# A nanobody against NrdH-redoxin

The target is NrdH-redoxin from Bacillaceae, a small glutaredoxin-like protein. The site spans an acidic helix, the loop and strand that follow it, and the C-terminal tail.

Target sequence: MEVTLYTRPGCTLCEEARQDIEALAEDYEFQFRQVNIDEDPVLLEKYSSRIPVVAIDGEEVLVTRVSRYRFRKALEARQGRAVAGKESVDRER

Starting nanobody, 122 residues: QVQLVESGGGSAQPGGSLRLSCAVSGSISGIFYAGWFRQAPGKQRELVARIIARRRSINYADSVKGRFTISRDNGWNTVYLQSNSLKPEDSAVYYCNVKASYTGGYYFRDYWGQGTQVTVSS

The two are predicted to dock like this:
């Protein structure tokens, strides 16, 4: 499962979105990349008024308003449980 | 570039032990989790054990609880799997897995080793 954040330099909401995505990185199985829309005229046209945009496997799941709660719900709808769910869990020494 | 190299596989008798090691090298800006998976012929790859880095918690597959122990060194340069009380059904290729950040958080992904064979006599 690949998570893409469409972003641009200087976008404060985009940086907040990145932090919300990273906060769940140890809890869910997904790969993450950012895409700078300024580097591609097609992406700029598509996304410039909509960023931050989060896509999962190419499907846009969050547009403009990204939060940790909304992102977690989008992941759970596609993946189900967190990595560190109710399974038997031992603390590392 | 991140590389994972497994070692310590081989043949064992039922009830025997093997210690698997995974050497982690390359440029990593942070670790989210590290673990071991295994795949037997004709089966899907399954989680064996995983350490969650920030939470400092460990997940084990039910089939290995009490027999296998995952650990790591302080720097995450090596991840271990101590495999005791081995059974024929533990025979598989064992893969090291690490989820890590690269390029200052621009990317994070799962990395995989090439695998090491574990064979337990039936």

All structures and outcomes here are computed predictions, with no experimental confirmation. Numbering is sequential along each chain rather than by an antibody scheme. Mutations are always in the binder, and each round is compared with the incumbent, the best design so far.

## The CDR2 side and the base of CDR3

Round 1 makes N59R+D110E. Binder N59 grazes target A84, S88 and V89, and binder D110 grazes target Q31. Against the incumbent, predicted binding is about a tie, so the starting design stays. E110 gains a backbone hydrogen bond to target Q31, but R59 sits near the like charge of target R81. Binder Y106 trades its bond with target Q34 for contacts with target E2 and Q31, and some packing is lost elsewhere. Gains and losses may simply cancel.

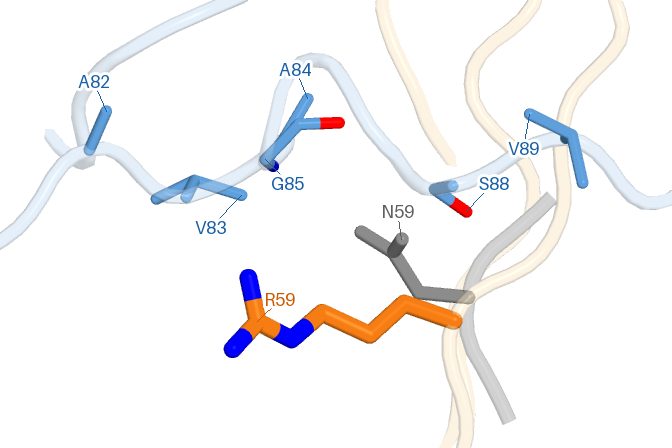
N59R near target V83, A84, S88 and V89, with the old side chain gray, the new one orange and target residues blue. Each close-up shows one of several predicted models, with close polar atoms joined by dashes; the text goes by what most predictions agree on, which may be fewer bonds.

Round 2 makes R54H in CDR2, where the arginine forms a backbone hydrogen bond to target E26. With the incumbent as baseline, the mutation sharply lowers predicted affinity. The variant has no reliable placement on the target. A backbone bond alone does not explain this, but mostly neutral histidine may suit the acidic helix less well than arginine.

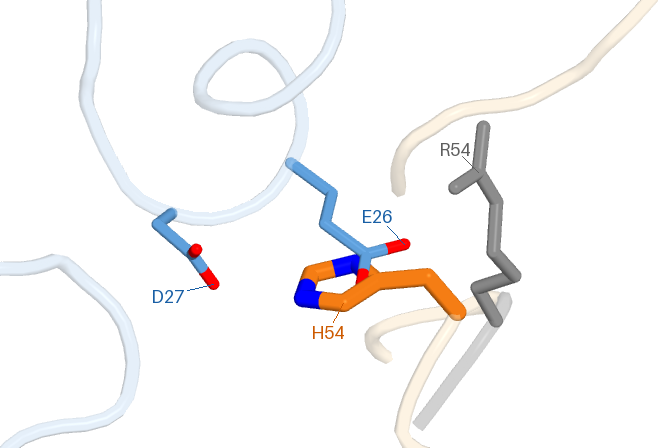
R54H beside target E26 and D27, with the variant laid onto the incumbent's pose.

## CDR3 between helix and strand

Round 3 makes R56T+F108R. Binder R56 pairs backbone to backbone with target E92. Binder F108 does the same with target F32, while its ring rests against target E22, A25, F30 and F32. The variant is predicted to be far less able to bind, and its pose is uncertain. A charge in that largely nonpolar patch could be costly, though R56T may also contribute.

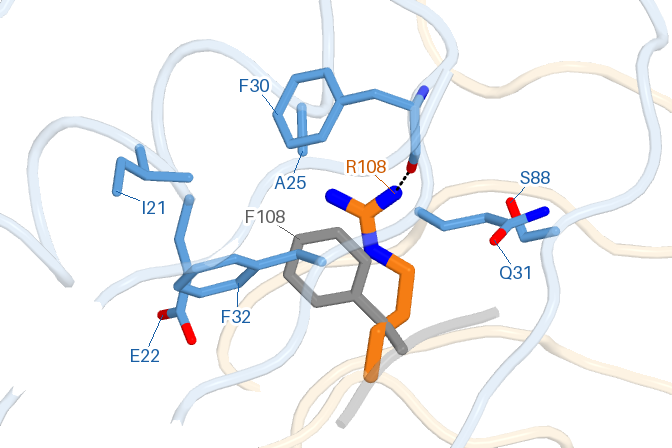
F108R among target I21, E22, A25, F30 and F32.

Round 4 makes F32N+F108W. Binder F32, in CDR1, lies against target E22, A25 and E26, close to the patch F108 covers. This variant is expected to bind much more weakly than the incumbent. No dependable complex emerges. Asparagine gives up nonpolar surface and tryptophan may be too bulky, but the two effects cannot be separated.

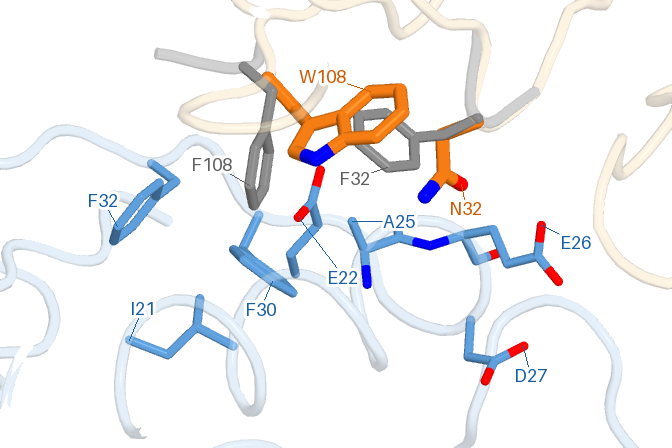
F108W and F32N near target E22, A25, E26 and F30, with the variant laid onto the incumbent's pose.

Round 5 makes F108I+R109S, replacing the ring between helix and strand and the arginine that leans on target Q31. Predicted binding is far lower, with no settled pose. Branched isoleucine may fit the patch poorly, or serine may be too short to reach target Q31.

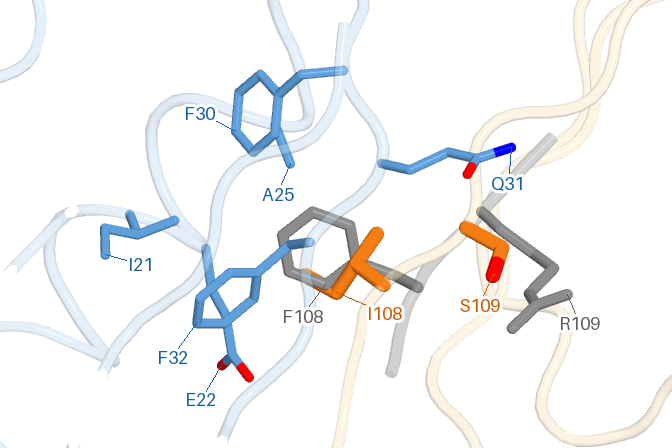
F108I and R109S near target A25, F30, Q31 and F32.

## CDR2 between helix and tail

Round 6 makes R55K+I58R. Binder R55 forms a salt bridge with target D27 and a backbone hydrogen bond to target R91. Binder I58 pairs with the backbone of target D90 and rests against target D90 and E92. The predicted affinity of the variant exceeds that of the incumbent, and both mutations are carried forward. K55 keeps the salt bridge, while R58 only brushes target V89 and E92. These sparser contacts do not explain the gain. Extra positive charge near the tail's acidic residues may help, but neither mutation is tested alone.

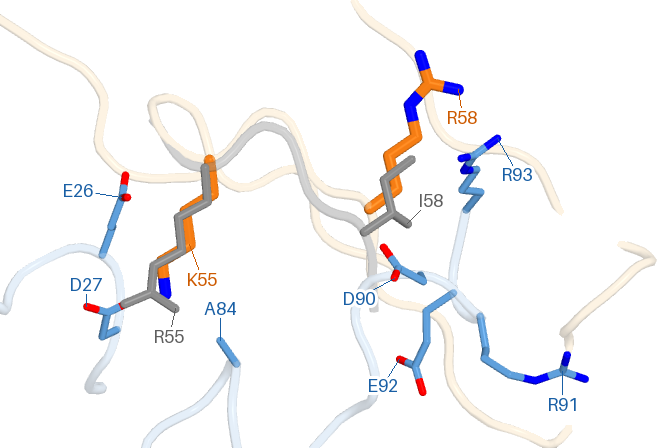
I58R and R55K near target D27, D90, R91 and E92.

## CDR3 and CDR1 along the helix and strand

Round 7 makes G104E+F108M. Binder G104 has only a glancing contact with target R18, and F108 still covers the patch between helix and strand. Predicted binding favors the incumbent by a wide margin. The variant finds no trustworthy pose. Losing glycine could constrain the loop, and methionine may cover less of the patch.

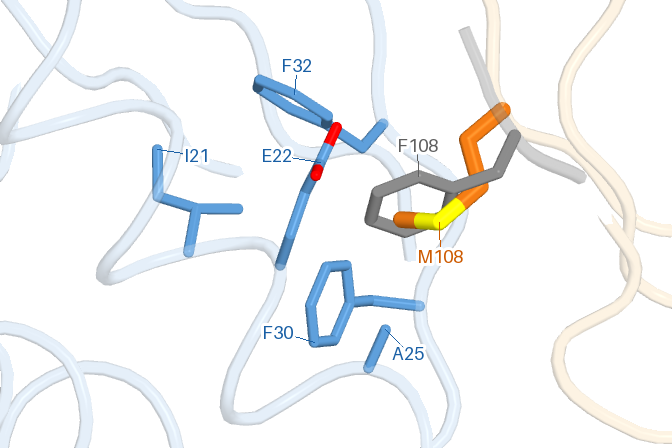
F108M among target I21, E22, A25, F30 and F32.

Round 8 makes Y33V+F108M, removing both the F108 ring and the binder tyrosine that lies against target E26. Relative to the incumbent, the pair greatly lowers predicted affinity. Placement is again unreliable. Valine may fall short of target E26, but its effect is confounded with that of M108.

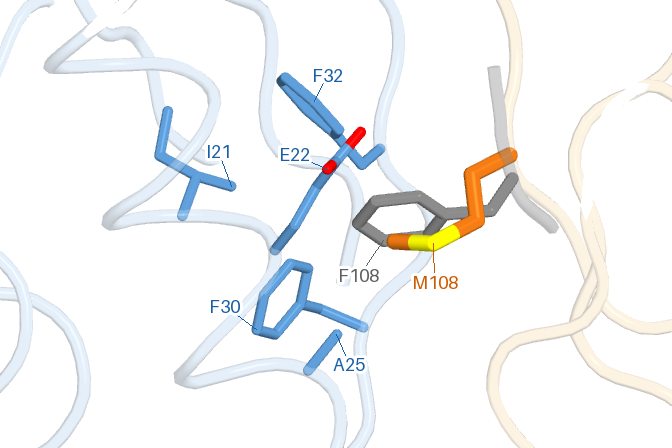
F108M beside target E22, A25, F30 and F32.

Round 9 makes F32A+K99G. Binder F32 rests on the helix, and binder K99 touches target A25 and hydrogen bonds to the backbones of target A25, Y28 and F30. The variant is predicted to leave the binder much less able to bind, and no convincing complex forms. Lysine's amine suits the carbonyls exposed where a helix ends, so its loss is a plausible cause, as is losing the ring.

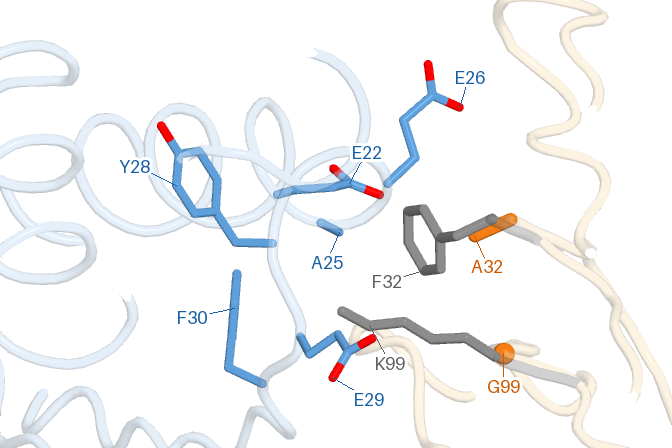
F32A and K99G near target A25, E26, Y28 and F30, with the variant laid onto the incumbent's pose.

Round 10 makes F108M alone, replacing the ring that touches target E22, A25, F30 and F32. The variant is expected to show much weaker binding than the incumbent. Its pose is uncertain. In this background, flexible methionine seems unable to anchor CDR3 as phenylalanine does, which could by itself account for rounds 7 and 8.

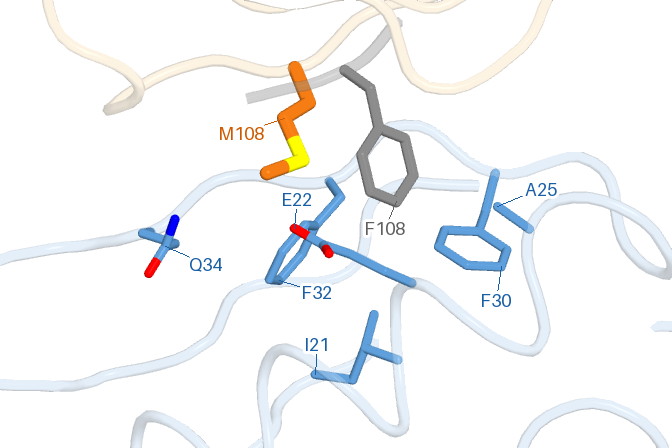
F108M near target E22, A25, F30, F32 and Q34.

Round 11 makes F108M+D110I. Beside the same F108 patch, binder D110 only skims target F30 and Q31. Predicted binding is higher, and this variant becomes the incumbent. M108 keeps the backbone pairing with target F32 and still touches target E22 and F32, but no longer A25 or F30. I110 lies against target E29, F30 and Q31, with a backbone hydrogen bond to Q31. Binder Y106 loses contact with target R18.

Comparison with round 10 credits the rescue to D110I. It probably works by adding nonpolar contact and removing a negative charge near target E29. Whether I110 would do better still with F108 is untested.

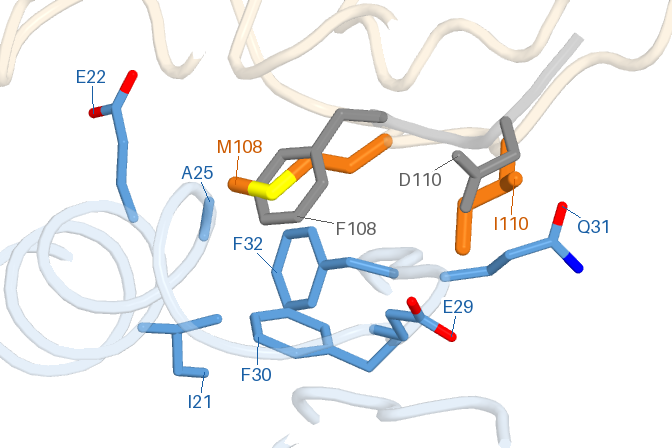
F108M and D110I along target E22, E29, F30, Q31 and F32.

Round 12 makes Y106H+I110L. Binder Y106 rests on target Q34 and pairs with its backbone, while I110 covers target E29, F30 and Q31. The variant's predicted affinity trails the incumbent's by a long way, with no credible pose. Leucine branches differently and histidine offers a smaller ring, so either could loosen the pairing with the strand.

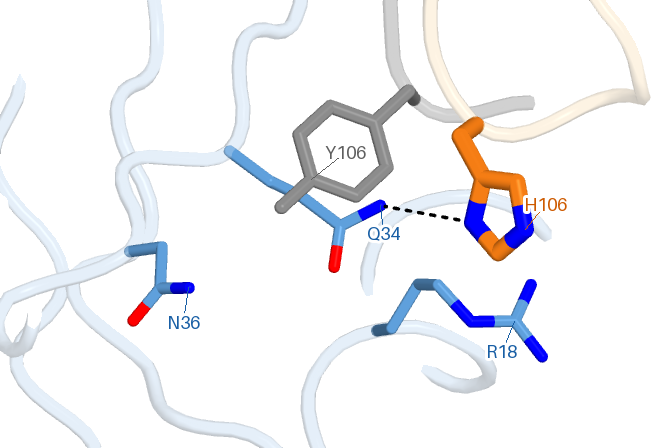
Y106H near target R18, Q34 and N36.

Round 13 makes I110V, trimming one carbon from the side chain that lies on target E29, F30 and Q31. On predicted binding, the incumbent has a large advantage. The variant cannot be placed reliably. With M108 present, the interface apparently needs isoleucine's full reach, and nonpolar character alone is not enough.

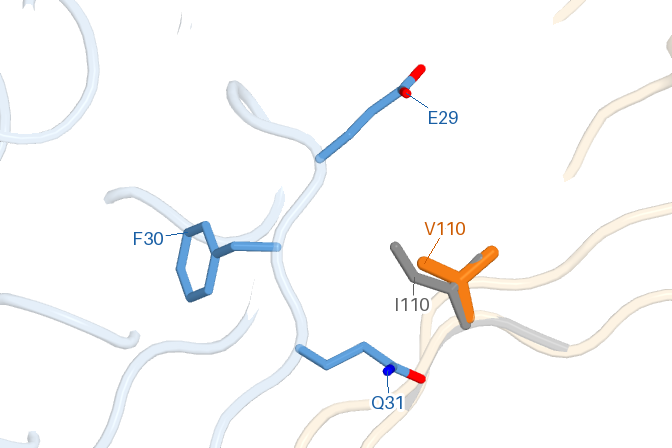
I110V beside target E29, F30 and Q31, with the variant laid onto the incumbent's pose.

## The end of the helix and its adjoining loop

Round 14 makes I52K in CDR2, where isoleucine rests against target E26. The mutation raises predicted affinity over the incumbent and is carried forward. K52 keeps that contact and adds a salt bridge with target D27. Nearby, binder A53 gains a backbone hydrogen bond to target E26, while binder R54 and K55 settle against target E22 and E26, respectively. Lysine likely suits this spot because its carbon chain preserves the packing while its amine meets an acid.

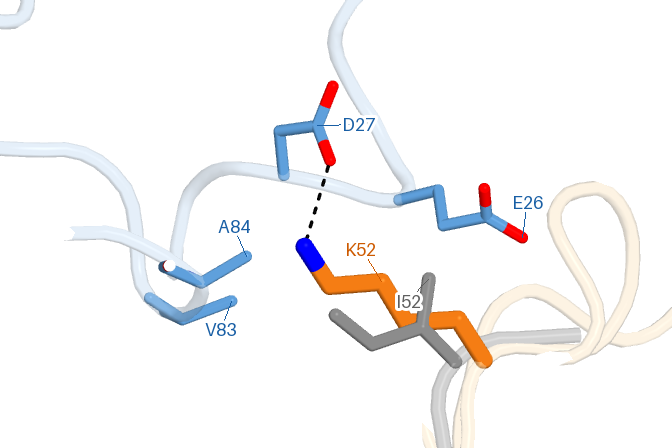
I52K near target E26, D27, V83 and A84.

Round 15 makes R50K+K99Y. Binder R50 forms a salt bridge with target E29 and touches target V83, and K99 bonds to the backbone at the helix end. The variant is predicted to be far less able to bind, and its placement is unresolved. Tyrosine probably cannot reproduce the amine's hydrogen bonds, though the shorter K50 may also weaken the salt bridge.

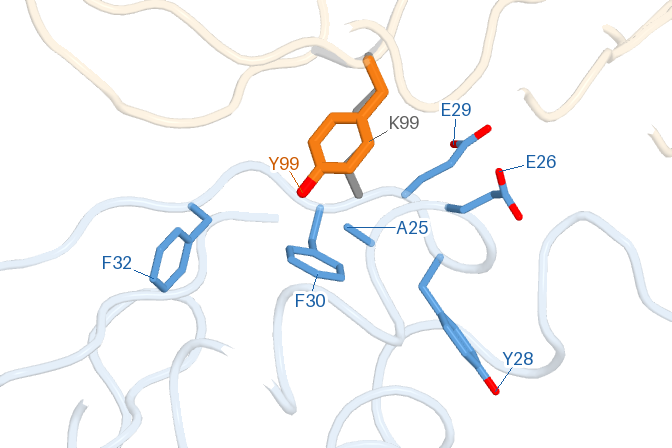
K99Y near target A25, Y28, E29 and F30, with the variant laid onto the incumbent's pose.

Round 16 makes K99L+Y102T. Binder K99 holds the backbones of target A25, Y28 and F30, whereas Y102 has no consistent target contact. Much weaker binding than the incumbent's is expected. L99 still touches target A25 but loses the hydrogen bonds, and T102 makes no lasting contact. Binder F32 and Y33 leave target E26. Binder K52 trades target D27 for target E87 and the E26 backbone, and binder S57 also bonds to target E87. Losing the amine is the likelier cause, although Y102T could affect loop shape.

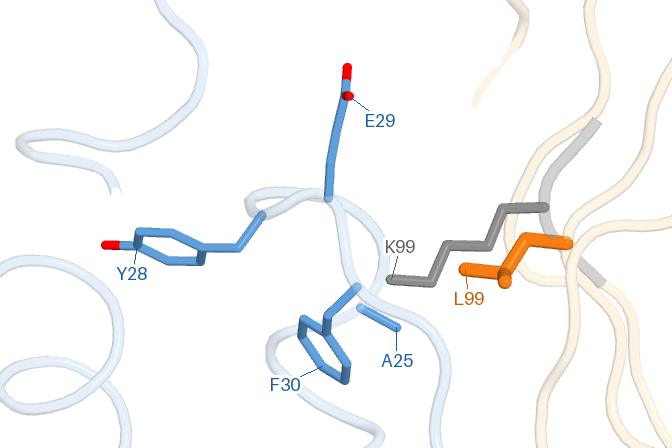
K99L beside target A25, Y28, E29 and F30.

## What the target favors

The best design is the round 14 variant, carrying I52K+R55K+I58R+F108M+D110I. It has a confidently modelled interface and is predicted to bind far better than the start.

Its sequence: QVQLVESGGGSAQPGGSLRLSCAVSGSISGIFYAGWFRQAPGKQRELVARIKARKRSRNYADSVKGRFTISRDNGWNTVYLQSNSLKPEDSAVYYCNVKASYTGGYYMRIYWGQGTQVTVSS

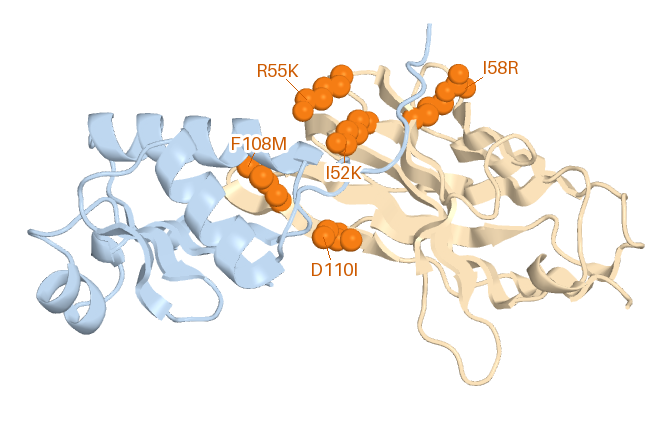
The final complex, with the target pale blue, the binder pale orange and side chains that differ from the start as orange spheres.

The predictions favor long, positive side chains facing the target's acids. In this design, binder K52 and K55 pair with target D27, R54 with target E22, and R50 with target E29. At the tail, binder R58 now bridges to target D90, and framework R72 to target E92. Binder F32 and Y33 supply aromatic packing on the helix, and K99 bonds to the backbone at its end.

Along the target strand, the predictions favor backbone pairing through binder positions 106 and 108, supported by closely fitted nonpolar side chains. Position 108 works as phenylalanine with D110, or as methionine with I110.

The changes to avoid are histidine at binder position 54, valine at 110 beside M108, and M108 with D110 left in place. Replacing binder K99 or F32 also looks unfavorable, though both are only tested alongside other mutations.